Side-chain chemistry of a minibinder against a bacterial cysteine-rich small domain

This site on a bacterial cysteine-rich small domain-containing protein mixes aromatic and methionine side chains with acidic residues and exposed loop backbone. A binder has to cover the nonpolar surface without stranding the polar groups beside it.

Target sequence: MNYKFNQNKNCEFFPCHKMENTENFNCLFCYCPLYMLGNECGGKYKYTAGGIKDCSDCILPHIKDVGYDHIQKKMMEVIEIVRNEHLKEIGEEDKIISLK

Starting minibinder, 66 residues: GEFSFDERKEILARVFRIDIRRIARIIRKNGGPDEEDKRIVQKHFKPSFESMGKHDFFDKLMRILR

Predicted complex (target, then binder):
Amino acid sequence: MNYKFNQNKNCEFFPCHKMENTENFNCLFCYCPLYMLGNECGGKYKYTAGGIKDCSDCILPHIKDVGYDHIQKKMMEVIEIVRNEHLKEIGEEDKIISLK
Amino acid sequence: GEFSFDERKEILARVFRIDIRRIARIIRKNGGPDEEDKRIVQKHFKPSFESMGKHDFFDKLMRILR
Repeated sequence: MNYKFNQNKNCEFFPCHKMENTENFNCLFCYCPLYMLGNECGGKYKYTAGGIKDCSDCILPHIKDVGYDHIQKKMMEVIEIVRNEHLKEIGEEDKIISLK
Repeated sequence: GEFSFDERKEILARVFRIDIRRIARIIRKNGGPDEEDKRIVQKHFKPSFESMGKHDFFDKLMRILR
């Protein structure tokens, strides 16, 4: 198993986004971890009138090497959010700080 | 640095839960999901649930959002 690349060819939706060369379609981040970053994700998105982020036309997380490297670079922003949400859950919101 | 497979898997699980809660809150504030909301939720989350083996949670969420 490659830690940077994976294809789930048995997936009924594969490839779930259009890509010119499907050999480069990466399923490793089937769910994009940058969704929570809103406007700061670096991908292609829009917001519905109701405020829901729609990434239907974004293939960035699925591009072999390029998508992996992009997500890797932004992972610390994701971890900061995850840490802060955890602190809220355990009642320690006073410990929320920016790690960037 | 890079994360181990186990660290990445744990992070993604927590990320997913946070996003679902945020989206559910928005949809409830809007008075329930419209057809565009249902399409977006299905497209973004159902393939991930199937890949991660979390069908029961996704099905429960979709029932609440109906």

All structures and outcomes here are computed rather than measured, with each change in binding reflecting how a structure prediction model rates that variant's interface. Each trial mutates the best design so far, called the template.

Trial 1. R14D+I40V is computed to be favorable and becomes the template. In the binder's first helix, position 14 rests against target V82 with either charge. In the second helix, the smaller V40 keeps its contact with target D54 and trades I52 for T48. Binder D37 now touches target I52 and hydrogen bonds to T48, while binder H44 gains a hydrogen bond to target Y31. Valine may let the helix settle differently, but neither mutation is tested alone.

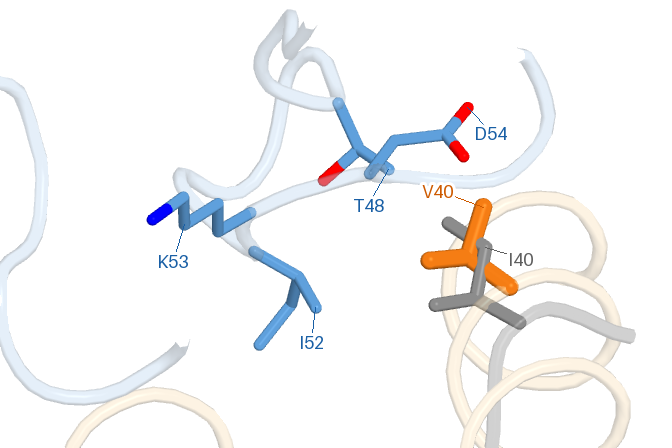
I40V with target T48, I52, K53 and D54, showing the old side chain in gray, the new one in orange and target residues in blue. Each close-up shows one of several predicted models, with close polar atoms joined by dashes; the description keeps to bonds found in a majority of the models.

Trial 2. E36Y+M52Y scores level with the template, which stays as it is. Both positions lie in the second helix. Binder Y36 remains against target T48 and adds a hydrogen bond to D54, and binder Y52 reaches target C30 where methionine has no stable partner. Extra contacts do not necessarily improve the prediction.

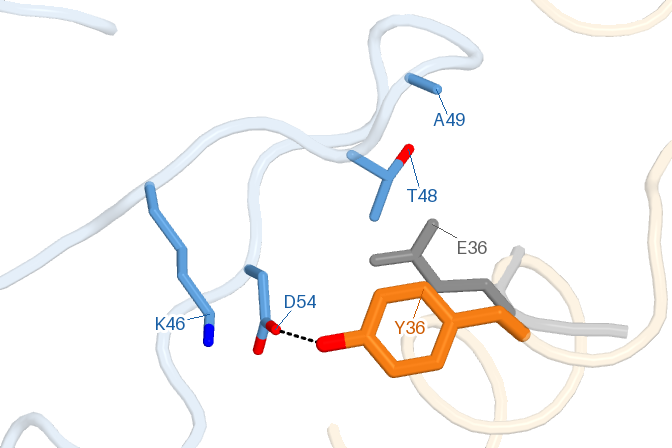
E36Y beside target K46, T48, A49 and D54.

Trial 3. D14M+D19E is predicted to diminish binding and is dropped. Binder M14 touches target V82 just as aspartate does. Further along the first helix, the longer E19 gives up the hydrogen bond to target Y31 and bonds to the backbone of M36 instead. Aspartate's shorter reach may suit the tyrosine better, although the methionine could share the blame.

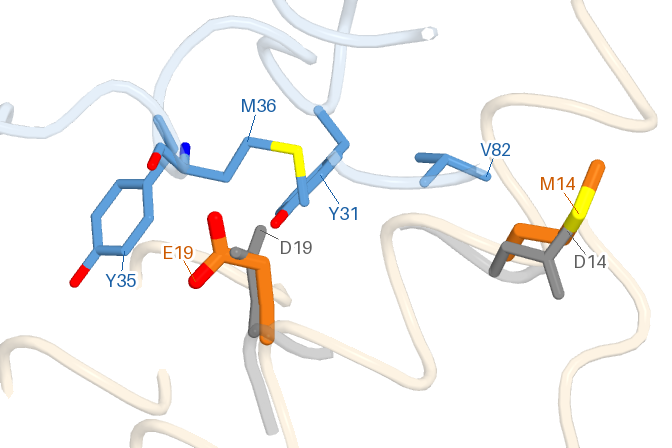
D19E and D14M with target Y31, Y35, M36 and V82.

Trial 4. E2D+H44N scores above the template and replaces it. In the binder's N-terminal loop, D2 keeps the hydrogen bond to target Y68, loses a salt bridge to K4 and picks up Q72. In the second helix, H44 leans on target Y31 and Y35, whereas binder N44 hydrogen bonds to the backbone of target K53, C55 and S56. A small amide that both donates and accepts hydrogen bonds plausibly suits this exposed backbone, though the credit cannot be divided between the mutations.

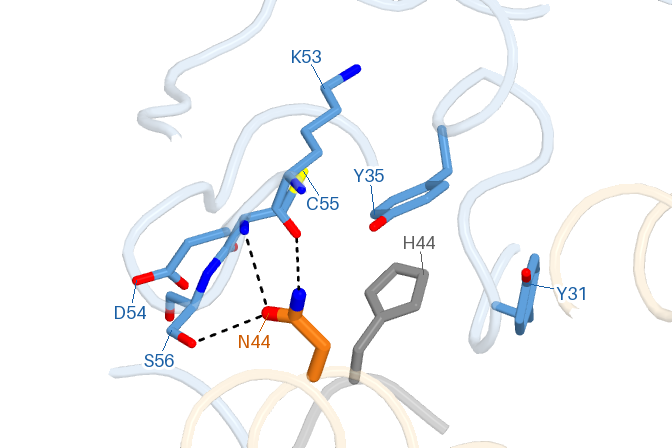
H44N among target Y31, Y35, K53, D54, C55 and S56.

Trial 5. With R8N the design is more likely to bind, by the model, and the mutation is kept. Binder R8, in the N-terminal loop, lies against target F29, while asparagine makes no lasting contact. Binder F3 and F5 now meet target F29, and F5 also reaches target P33, although some packing on target I79 and V82 is lost. The gain appears indirect: removing arginine may make room for the two aromatic rings.

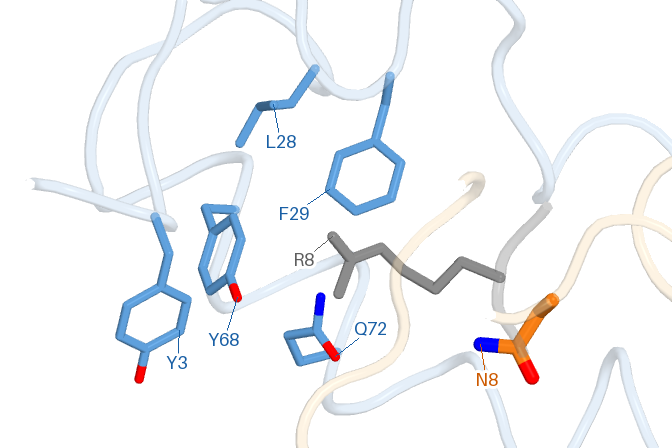
R8N with target Y3, L28, F29, Y68 and Q72.

Trial 6. F5Y+F16L is computed to be neutral, so the template stands. Binder Y5 retains target F29 and P33 and adds a hydrogen bond to the backbone of Y31. In the first helix, L16 contacts target Y31 as phenylalanine does. Both positions seem to tolerate these substitutions, unless opposite effects cancel.

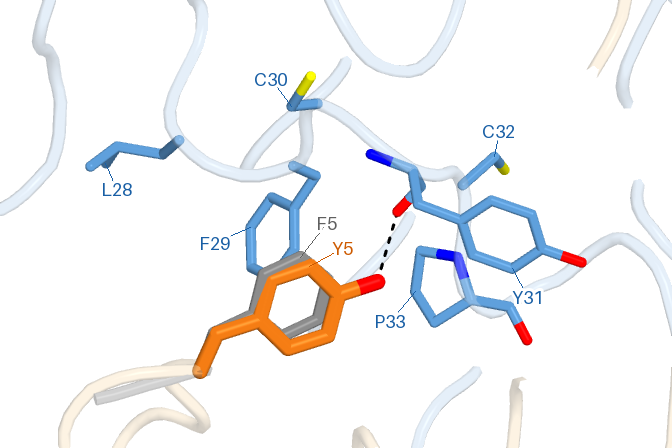
F5Y against target residues L28 through P33.

Trial 7. I18V+I23Y scores far below the template and is discarded. In the first helix, V18 keeps isoleucine's partners, target M36, V82 and E85. Binder I23 only grazes target Y35 and I52, while tyrosine presses on both and hydrogen bonds to Y35. Elsewhere, contacts with target F29, A49 and G51 disappear. The large ring may push the binder out of position, though thinner packing by valine could also matter.

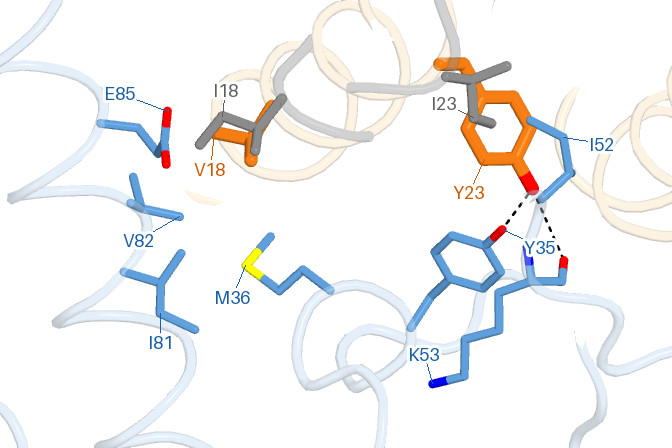
I18V and I23Y with target Y35, M36, I52, V82 and E85.

Trial 8. P47R is computed to be unfavorable, and proline stays in the second helix. Arginine preserves the contact with target F13 and adds a hydrogen bond to the backbone of C16, but binder N44 loses its bond to the backbone of target K53. Proline may shape the helix in a way that positions the asparagine.

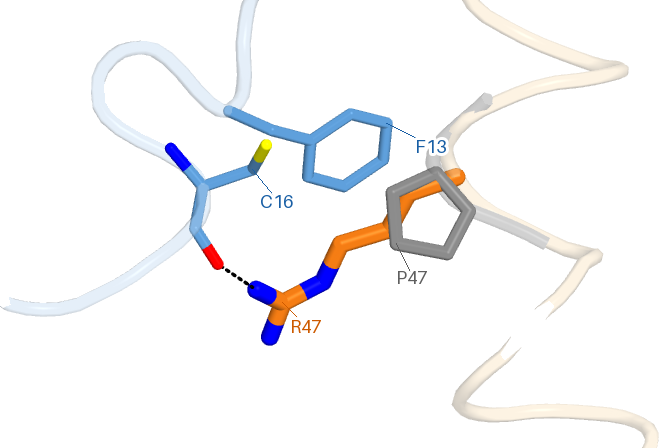
P47R next to target F13 and C16.

Trial 9. F3I leaves the design less likely to bind, by the model, and is not kept. Binder I3 still touches target M75, and its backbone still hydrogen bonds to target Q72, but it misses F29. Binder M52 also leaves target Y31. The shorter, branched side chain probably cannot span the patch that phenylalanine covers.

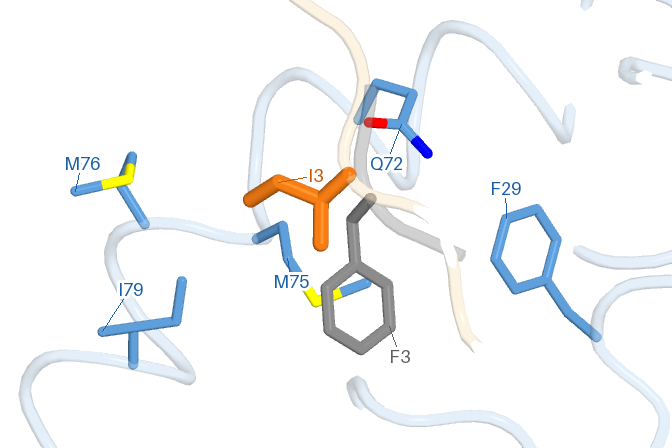
F3I with target F29, Q72, M75, M76 and I79.

Trial 10. F49V+E50R is predicted to diminish binding sharply, and the template is retained. In the second helix, V49 loses phenylalanine's contact with target Y31. Binder R50 stays on target F13 and replaces a like-charge pairing with a salt bridge to target E12. In the binder's loop, D2 and F3 lose target Y68 and F29, respectively. Better charge matching does not rescue the pair, perhaps because the lost packing matters more.

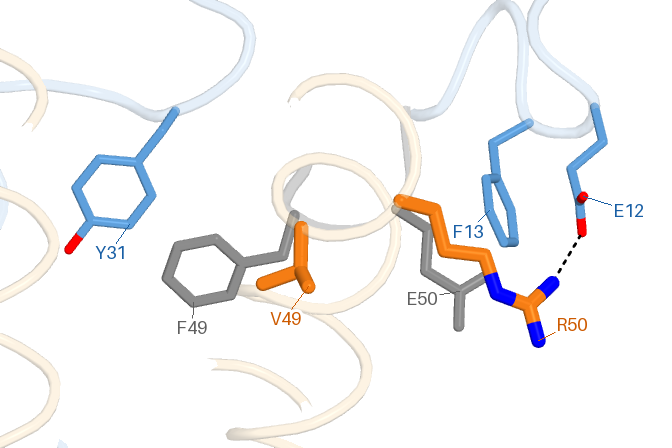
E50R and F49V with target E12, F13 and Y31.

Trial 11. D2E+F5Y scores below the template and is set aside. Binder E2 holds on to target Y68 but not Q72. Binder Y5 again bonds to the backbone of target Y31, and binder N44 loses its bond to target K53. Since F5Y is part of a neutral pair in trial 6, the longer acid is the likelier cause, though it is not isolated.

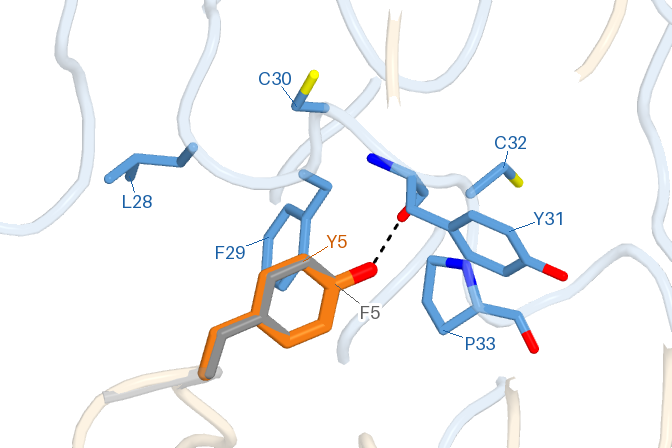
F5Y alongside target L28, F29, C30, Y31, C32 and P33.

Trial 12. By the model, D2P makes binding less likely, so aspartate remains. Proline touches target Y3 in place of Y68 and Q72, and its side chain cannot form a hydrogen bond. Together with trial 11, this suggests that a short acid suits the position because it engages both Y68 and Q72 of the target.

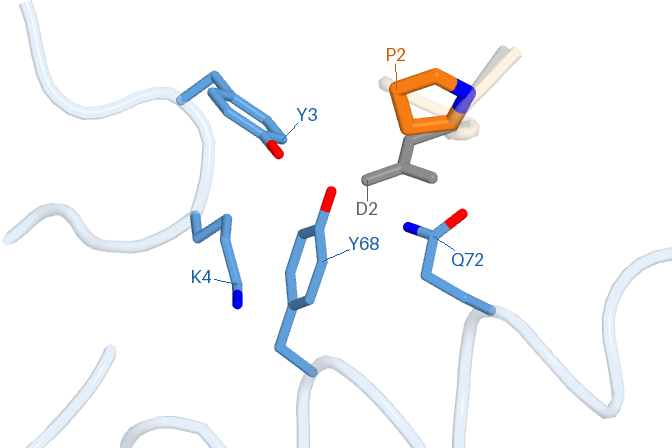
D2P near target Y3, K4, Y68 and Q72.

Trial 13. F49W is computed to be strongly unfavorable and is rejected. Despite its size, tryptophan finds no consistent partner, and this position's contact with target Y31 is lost. The binder's loop contacts also change, with F3 leaving target F29 and F5 leaving target P33. As valine also loses the tyrosine, the position seems to need phenylalanine's particular shape.

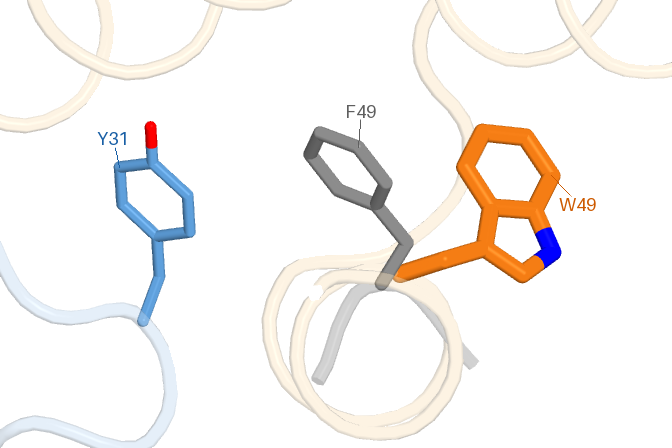
F49W with target Y31.

Trial 14. R22K+N44R makes the design far less likely to bind, by the model, and neither mutation is kept. In the first helix, R22 forms a salt bridge with target E85 and a hydrogen bond to the backbone of M36; lysine makes neither, despite its equal charge. Binder R44 abandons the backbone bonds to target K53, C55 and S56 and only brushes Y31, C32 and Y35. Either loss could explain the result.

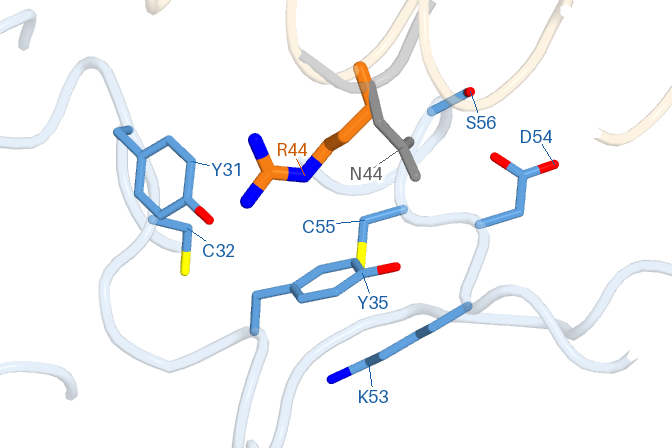
N44R with target Y31, C32, Y35 and K53 through S56.

Trial 15. E50G scores far below the template, which keeps its glutamate. Glycine removes the like charge near target E12, but also this position's packing on target F13, which binder K46 now touches. The lost packing may contribute, as may glycine's tendency to destabilize a helix.

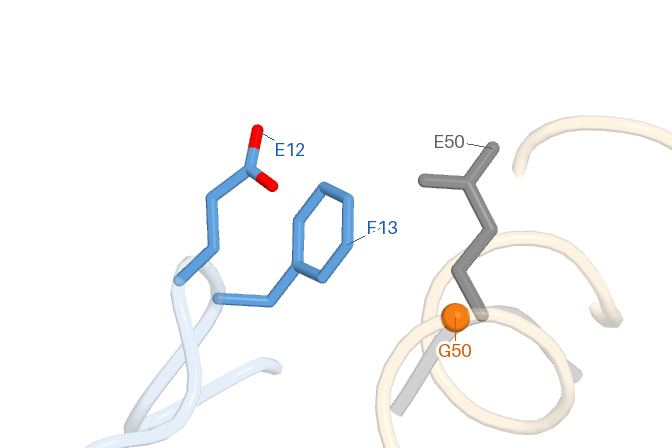
E50G beside target E12 and F13.

Trial 16. I27W+V40E is predicted to diminish binding greatly and is not carried forward. In the first helix, W27 lies against target I52, which isoleucine hardly reaches. Binder E40 keeps valine's partners but brings a negative charge close to target D54. Contacts with target F29, A49 and G51 vanish, as in trial 7. Repulsion, crowding or both may be responsible.

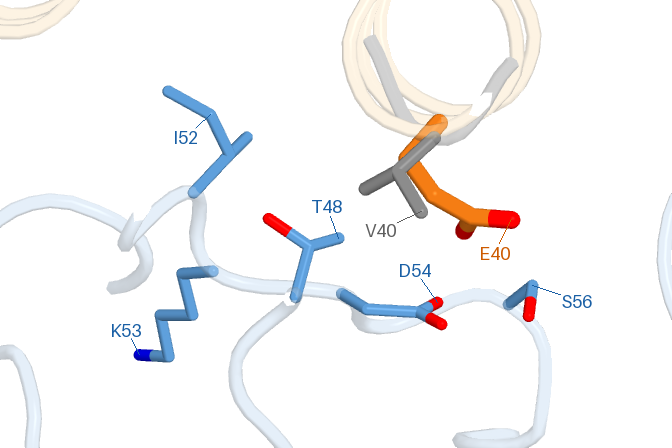
V40E with target T48, I52, K53, D54 and S56.

The best design overall is the template from trial 5, carrying E2D+R8N+R14D+I40V+H44N. It scores far above the starting design, and the model is confident in its interface.

Final sequence: GDFSFDENKEILADVFRIDIRRIARIIRKNGGPDEEDKRVVQKNFKPSFESMGKHDFFDKLMRILR

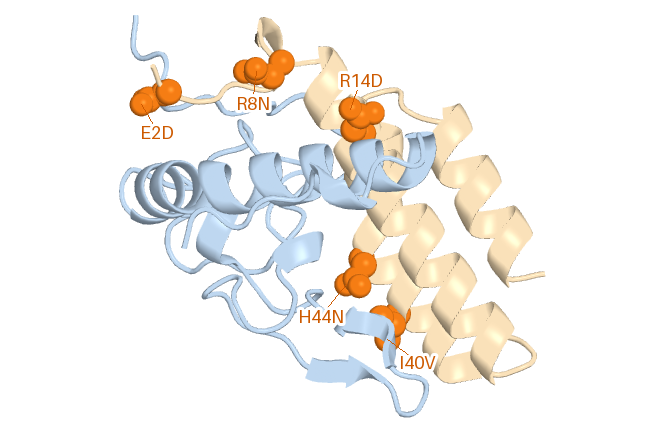
The final complex, with the target in pale blue, the binder in pale orange and the side chains that differ from the start as orange spheres.

The predictions favor a binder that covers the target's nonpolar surface with well-fitted rings: F3 across target F29 and M75, F5 on target F29 and P33, and F49 on target Y31. Binder I18 covers target M36 and V82, while binder P47 and E50 rest on target F13. Asparagine is favored over arginine at binder position 8.

Around this packing, the favored design has short polar side chains, with binder D2 at target Y68, D19 at target Y31 and N44 along the target's K53 to S56 backbone. It also has R22 reaching target E85 and a small, uncharged V40 beside target D54. Much of that evidence comes from paired mutations, as does the case against bulky rings at binder positions 23 and 27 and an acid at 40. Single mutations argue directly against proline at 2, isoleucine at 3 and arginine at 47, and most strongly against tryptophan at 49 and glycine at 50.